Substitutions in a nanobody designed against a bacterial 4Fe-4S protein

The target is a bacterial 4Fe-4S dicluster domain-containing protein.

Target sequence: MSDVRYGMAIDAQTCVGCAACVIGCKTENDTAPDYSRDWIYTLLEGEYPNIRMAIRSERCNHCRDAPCVTVCPTGSSHYGPGGSVQVNPDKCSGCKACITACPYDARHIDPRSGVADKCTFCMHRLESGIPTTSCQEICPTQSIYFGDLNDPNSQISRVLATREAHVLKPDAGTTPKHFYLR

Starting nanobody, numbered sequentially along the chain: DVQLVESGGGLVQPGGSLRLSCAYSGSFTRVWDSDWYRQAPGKERELVAGIETGYKSKADSTNYADSVKGRFTISRDSAKNTVYLQMNSLKPEDTAVYYCNALILKPEYVRFYWGQGTQVTVSS

Predicted complex (target, then binder):
């Protein structure tokens, strides 16, 4: 439906950094052994004695103003359903321009195929009528929300209406559709 | 903080026209999405029309619910921080409370903001 806008939000208050989402994504999407479409980011913030650990599950942000799409010479990197960012492997030349352009380091070349690989919002599940991503389903603390930002009754829309969120690198001009709830 | 205020609702006969306005006030960095929703009695709130604002030189992108395509036009005036919904050829089925909504970036966070709603009634 042309008015769907997919987005994802991670609850940074409930995420425990267990990496179940990484394992789930690798199993669901058969990612190359040494590569991942998602990962756990950990950073110590602050100064003693006020040190905190920032923990978040990260992946492609499916940017609305995606530099990976802009730089792609073949149209392999393109906007797909719900404004998601997708890779058409039949068109990918393996040139790595998209990897250089992404400020989130969210994609890699799959060494088995020679083409770019990244999170797809599990679009194969959506096309099969399954409205959830593998990372969302496997998360033991239910910290991952995926859904239609145009549906005010979706869980992602509800949390974005009631809680403050941030995006990674808001000054990069990418307009990410991946959010982190405070 | 950011507030969204709708205006322009009212009573109109079938076939008539109304223009709704949604004015944004407060301090923010950028409006990412500006949308109009509606909710008829006993029904769930539904998207009517939306604008994804273009970054820098990119043009805005608009979308519409199938039930209003060709009759409603969404537009914005960035200088006035206002989004409009021009509603033509109104039908009794368009009777609802209309809400504006925006996904708004502030320096420290992003979230959806909702207006309070404005009633549109189409009856003879």
């Amino acid at each position: 439906m042309s008015d769907v806008r997919y987005g994802m939000a991670i609850d940074a208050q409930t995420c425990v950094g267990c990496a179940a989402c990484v394992i789930g994504c690798k199993t669901e999407n058969d990612t190359a052994p040494d590569y991942s479409r998602d990962w756990i980011y950990t950073l110590l913030e602050g100064e003693y004695p006020n040190i905190r650990m920032a923990i978040r599950s990260e992946r492609c942000n499916h940017c609305r103003d995606a530099p990976c799409v802009t730089v792609c010479p073949t149209g392999s990197s393109h906007y797909g359903p719900g404004g998601s960012v997708q890779v058409n492997p039949d068109k990918c030349s393996g040139c790595k321009a998209c990897i250089t352009a992404c400020p989130y380091d969210a994609r890699h070349i799959d060494p088995r195929s020679g083409v770019a690989d990244k999170c797809t919002f599990c679009m194969h599940r959506l096309e099969s009528g399954i409205p959830t991503t593998s990372c969302q389903e496997i998360c033991p603390t239910q910290s991952i929300y995926f859904g239609d930002l145009n549906d005010p009754n979706s869980q992602i829309s509800r949390v974005l209406a009631t809680r403050e969120a941030h995006v990674l690198k808001p000054d990069a001009g990418t307009t990410p559709k991946h959010f982190y709830l405070r | 903080d950011v507030q969204l205020v709708e205006s322009g609702g009212g009573l109109v006969q079938p076939g008539g026209s109304l223009r709704l306005s949604c004015a944004y006030s407060g301090s923010f960095t950028r409006v990412w999405d500006s949308d109009w929703y509606r909710q008829a009695p006993g029904k769930e709130r539904e998207l009517v029309a939306g604008i994804e604002t273009g970054y820098k030189s990119k043009a805005d992108s608009t979308n519409y619910a199938d039930s209003v395509k060709g009759r409603f036009t969404i537009s914005r005036d960035s200088a006035k921080n206002t989004v409009y919904l021009q509603m033509n050829s109104l039908k009794p089925e368009d009777t609802a409370v209309y809400y504006c909504n925006a996904l708004i970036l502030k320096p420290e966070y992003v979230r959806f903001y909702w207006g309070q709603g404005t009633q549109v009634t189409v009856s003879s």

Binding was never measured, so every structure and outcome below is a computed prediction.

How does the starting design respond to D33N/F112D, in CDR1 and CDR3?

Result: The modelled interface deteriorates sharply, and the mutant cannot be placed reliably on the target. The starting design stays as the incumbent, the best so far. Its D33 forms salt bridges with target R5 and R64, while F112 rests against target L149, S157, L160 and A161. Neutralizing the first and putting a charge on the second, largely nonpolar patch could each be costly.

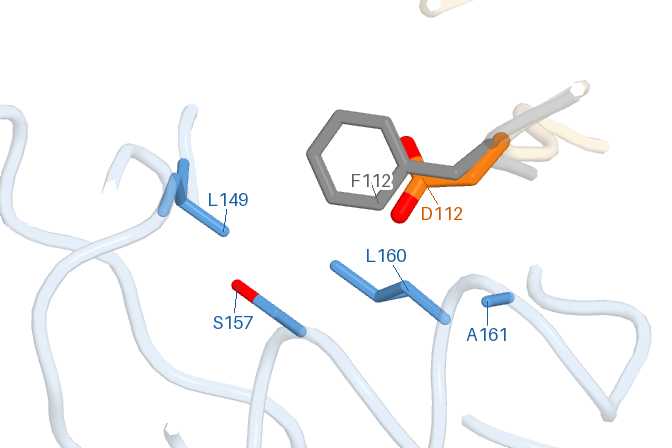
F112D is laid onto the earlier pose beside target L149, S157, L160 and A161, with the old side chain gray, the new one orange and target residues blue. The close-ups each come from a single predicted structure, whose polar contacts are dashed; the discussion ignores those that don't recur across predictions.

What comes of K106R/F112M, both in CDR3?

Result: Predicted affinity rises, and both substitutions are carried forward. Methionine gives up the contact with target L149 but keeps S157, L160, A161 and the backbone hydrogen bond to L160. Its flexible, nonpolar chain may suit this helical surface. Neither lysine nor arginine at binder position 106 engages the target consistently here, though the gain cannot be assigned to one substitution.

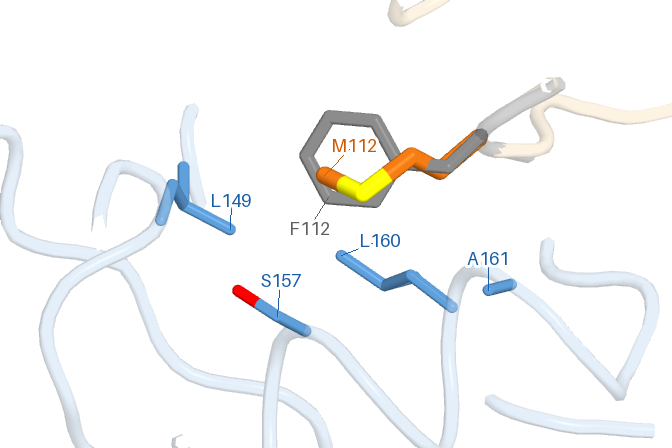
F112M is shown with target L149, S157, L160 and A161.

What if K56R in CDR2 is combined with M112F in CDR3?

Result: This is a far poorer predicted binder, with no dependable docking position. Binder K56 had no lasting contact to lose, and phenylalanine at 112 was accommodated against the target helix in the starting design. The contacts do not explain so large a drop.

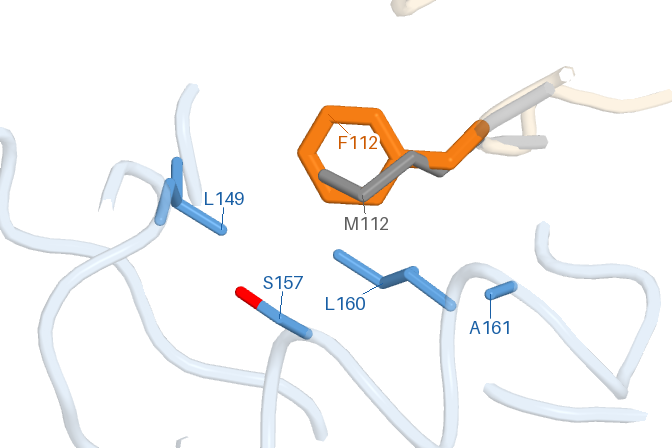
M112F is shown with target L149, S157, L160 and A161.

How does K58Y in CDR2 fare by itself?

Result: The substitution is expected to hurt, and lysine stays. Binder K58 only grazes target D65 in this model, whereas tyrosine lies against it and hydrogen-bonds to target T70. However, binder W32 loses its backbone hydrogen bond to target R64. In this setting, the new contacts apparently fail to offset that loss or the removal of a positive charge near D65.

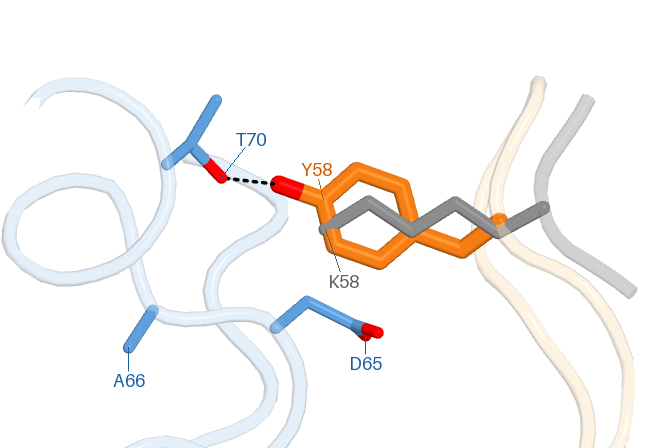
K58Y is shown with target D65, A66 and T70.

What happens with Y109P/V110R, side by side in CDR3?

Result: The pair is predicted to destabilize the complex severely, leaving its arrangement uncertain. In the incumbent, Y109 leans on target E164, while V110 touches target A165 and F179 and makes a backbone hydrogen bond with A165. Proline could distort this stretch, and arginine is long and charged for valine's nonpolar site.

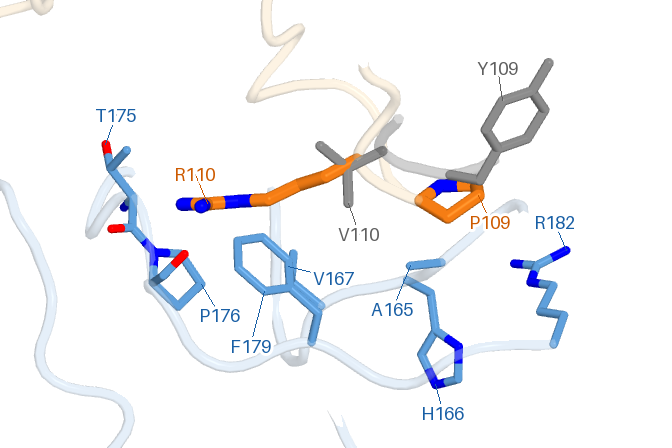
V110R and Y109P are laid onto the earlier pose with target A165, H166, V167, T175, P176, F179 and R182.

And Y55R/Y109R, in CDR2 and CDR3?

Result: Predicted affinity falls steeply, and no trustworthy complex emerges. The binder's tyrosines had lain against target G173 and E164, respectively. Arginine might seem a natural partner for E164, but target R182 is nearby too, and the loss of either flat aromatic surface may matter.

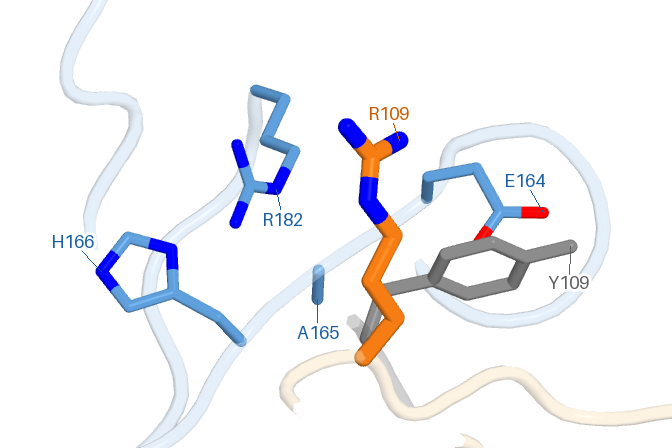
Y109R is shown with target E164, A165, H166 and R182.

Where does D33N/L103M, in CDR1 and CDR3, leave the design?

Result: The modelled interface improves, and this mutant becomes the incumbent. Binder N33 only brushes target R5 and R64, where aspartate made salt bridges. M103 lightly touches target L160 and F179, where leucine sat against F179. These lighter contacts do not account for the gain. Still, the salt bridges are evidently dispensable here, which points toward F112D as the trouble in the first mutant.

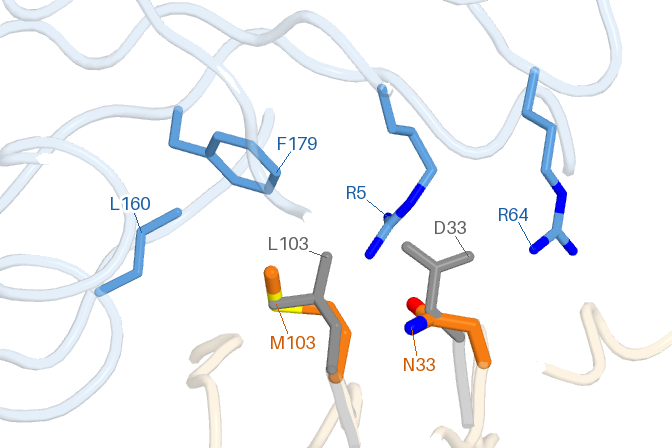
D33N and L103M are shown with target R5, R64, L160 and F179.

What is the effect of T53I/K58Y, both in CDR2?

Result: Together they are predicted to stabilize the complex, and both are kept. Binder Y58 trades lysine's salt bridge with target D65 for close contact with that residue and a hydrogen bond to target T70. I53 makes only glancing contacts, and the backbone hydrogen bonds from binder positions 32 and 53 to target R64 disappear. In their place, binder E52 and Y55 gain backbone hydrogen bonds to target R64 and D65, and binder R30 no longer sits close to the like-charged R64.

K58Y alone was unfavorable earlier, so its value seems to depend on context. I53 may help the loop settle differently, although D33N/L103M is now present as well.

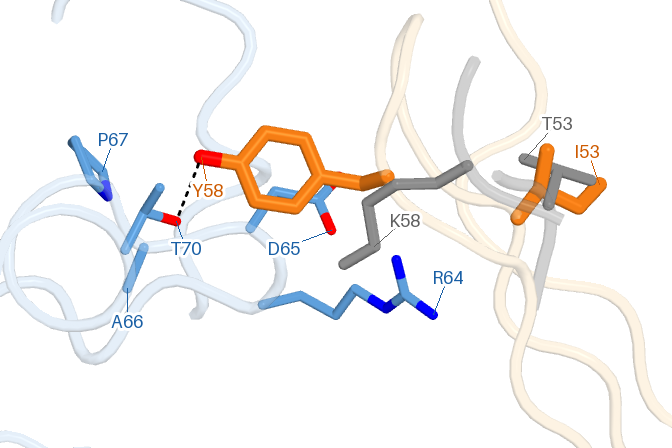
K58Y and T53I are shown with target R64, D65, A66, P67 and T70.

How does the incumbent take Y55F/R111N, in CDR2 and CDR3?

Result: The mutant is a much poorer predicted binder. F55 preserves tyrosine's contacts with target D65 and G173. N111 hydrogen-bonds to the backbone of target L160 and R163 instead of A161, and binder V110 shifts its side-chain contact from target A165 to H166. The shorter asparagine may pull CDR3 out of position, but an effect of the missing hydroxyl at 55 cannot be excluded.

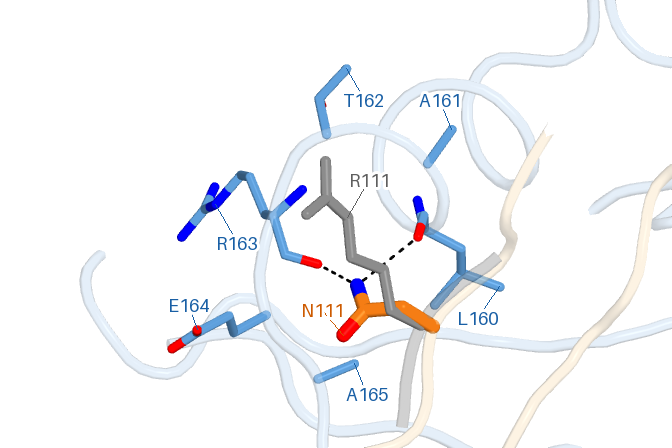
R111N is shown with target L160, A161, T162, R163, E164 and A165.

What about I53G/Y109F, again in CDR2 and CDR3?

Result: The modelled interface deteriorates markedly. Binder F109 still rests on target E164, so the visible changes lie mostly around CDR2. G53 gains a backbone hydrogen bond to target R64, and binder R30 a salt bridge with target D65, but binder E52, Y55 and A59 all lose their backbone bonds to those two residues. Glycine plausibly loosens the loop, though it is not tested alone.

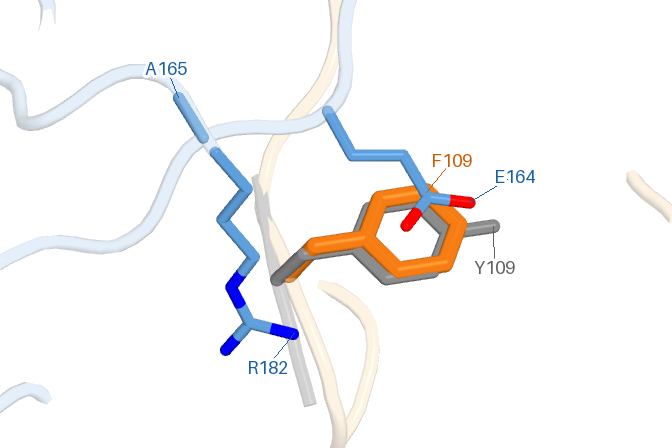
Y109F is shown with target E164, A165 and R182.

What does E108P/V110Y do within CDR3?

Result: It is expected to hurt badly, and the model finds no convincing way to dock it. Binder E108 had a backbone hydrogen bond to target R182, which proline could disturb by restricting the chain. Tyrosine may be too bulky for valine's place against target A165 and F179. Both large replacements for V110 have fared badly, though each came with a neighboring proline.

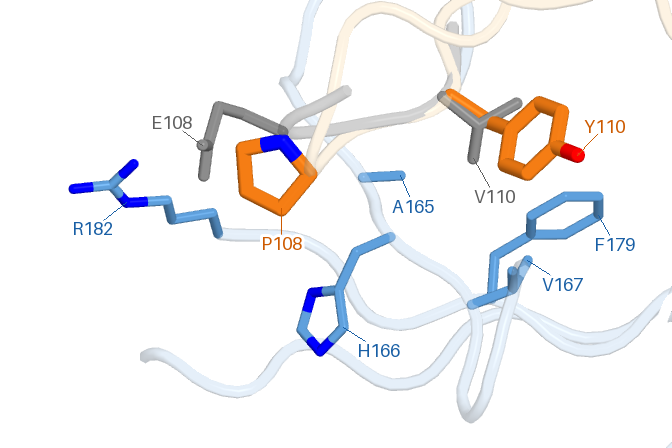
V110Y and E108P are shown with target A165, H166, V167, F179 and R182.

How does the single substitution P107G in CDR3 turn out?

Result: Predicted affinity rises, and glycine joins the incumbent. Proline had no regular contact, and glycine merely skims target P170, but the neighbors rearrange. Binder R106 gains a salt bridge with target E164, and binder E108 now lies against and hydrogen-bonds to target H166. The price is E108's backbone bond to target R182 and binder V110's side-chain contact with target A165. A more flexible backbone probably lets the loop reach its new partners.

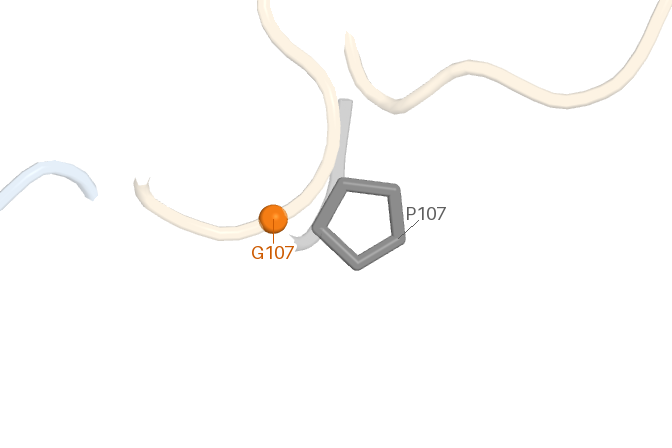
P107G is shown with no target residue near enough to be drawn.

What follows from Y58K/M112E, in CDR2 and CDR3?

Result: Predicted affinity falls a long way, and the binder's placement becomes unreliable. Lysine removes the tyrosine that contacted target D65 and T70, while glutamate brings a charge to target S157, L160 and A161. Earlier incumbents docked with K58, so suspicion falls mainly on E112, echoing the mutant with aspartate there.

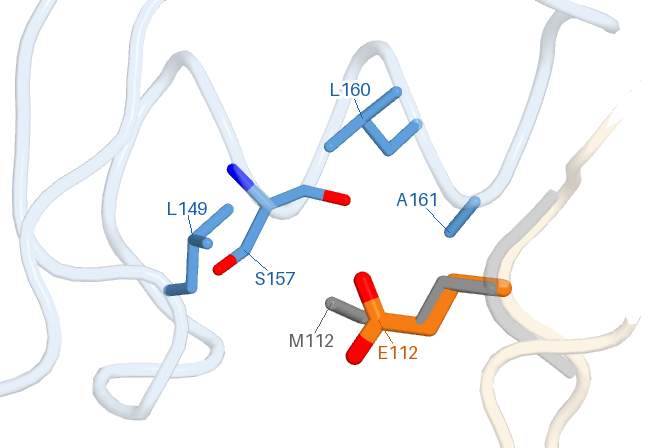
M112E is shown with target L149, S157, L160 and A161.

What difference does R111I make in CDR3?

Result: The modelled interface deteriorates. Arginine hydrogen-bonded to the backbone of target A161 and lay along target R163 and E164, whereas isoleucine holds on to nothing. Binder R106 and E108 also lose their links to target E164 and H166, and a new salt bridge from E108 to target R182 does not compensate. R111's long reach and polar tip seem to support the surrounding loop.

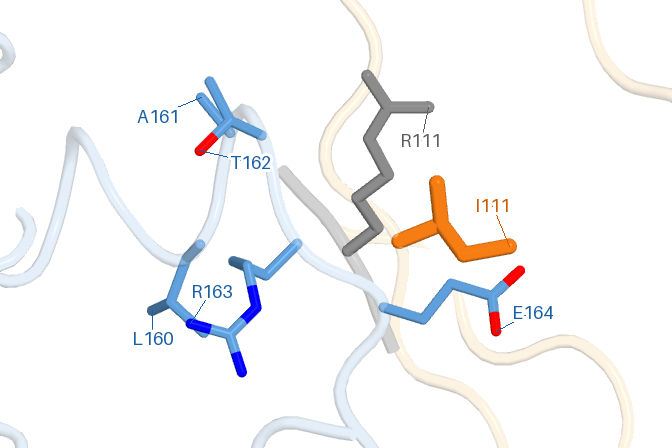
R111I is shown with target L160, A161, T162, R163 and E164.

How does R30Y/A59P, in CDR1 and CDR2, compare?

Result: It is a poorer predicted binder. Binder R30 hydrogen-bonded to target T175, and A59 made a backbone hydrogen bond to target R64; neither replacement keeps a contact. Binder E52 and Y55 lose their backbone bonds too, while W32 and I53 bond to target R64, much as in the starting arrangement. Proline, lacking a backbone NH, may disrupt CDR2, but the two effects are not separated.

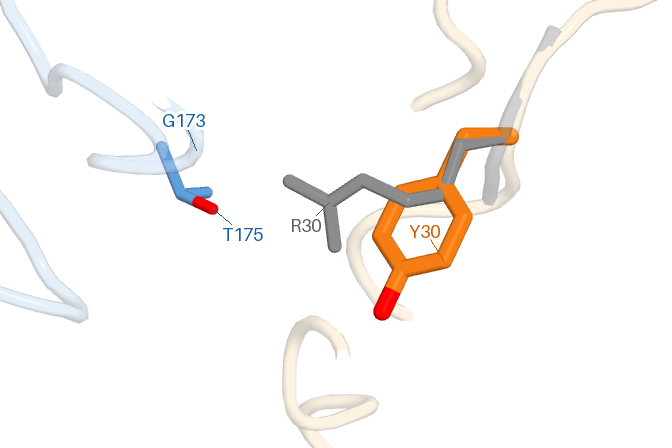
R30Y is shown with target G173 and T175.

What is the outcome of Y58R/R111Y, in CDR2 and CDR3?

Result: The pair is predicted to destabilize the complex greatly. Binder R58 looks well connected, with a salt bridge to target D65 and hydrogen bonds to its backbone and to target T70. Yet binder E52, Y55 and A59 lose their backbone bonds as W32 and I53 take up target R64. Binder Y111 keeps contact with target E164 but loses the bond to A161. Extra contacts at one residue apparently cannot make up for disturbances in both loops.

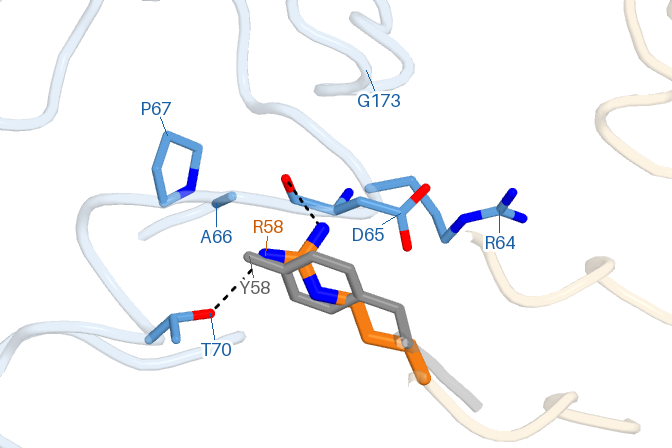
Y58R is shown with target R64, D65, A66, P67, T70 and G173.

The best design overall is the P107G mutant, which carries D33N/T53I/K58Y/L103M/K106R/P107G/F112M. It is a far better predicted binder than the start, and its interface is modelled with confidence.

Final sequence: DVQLVESGGGLVQPGGSLRLSCAYSGSFTRVWNSDWYRQAPGKERELVAGIEIGYKSYADSTNYADSVKGRFTISRDSAKNTVYLQMNSLKPEDTAVYYCNAMILRGEYVRMYWGQGTQVTVSS

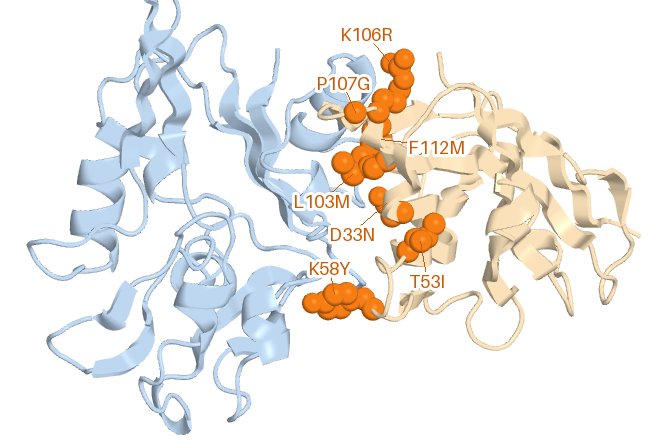
The final complex is shown with the target pale blue, the binder pale orange and the side chains that differ from the start as orange spheres.

What does this target want from a binder?

In CDR3, the predictions favor an uncharged, nonpolar residue such as methionine at 112 against the target's L160 helix, and arginine at 111 reaching the backbone of target A161. They also favor compact V110 near target F179 and tyrosine at 109. A flexible G107 appears to let binder R106 and E108 meet target E164 and H166.

In CDR2, they favor I53 together with Y58, in a loop whose E52, Y55 and A59 make backbone hydrogen bonds with target R64 and D65. Position 33 need not be acidic. Binder W32 against target V167, P176 and F179, D35 paired with target R5, and the framework contacts around target N150 and P152 persist from the start but were never varied.

The predictions argue against replacing R111 and, less directly because the substitutions came in pairs, against acids at 112, large side chains at 110, glycine at 53 and proline at 59, 108 or 109. They tend to reward a well-seated loop over additional contacts at any one residue.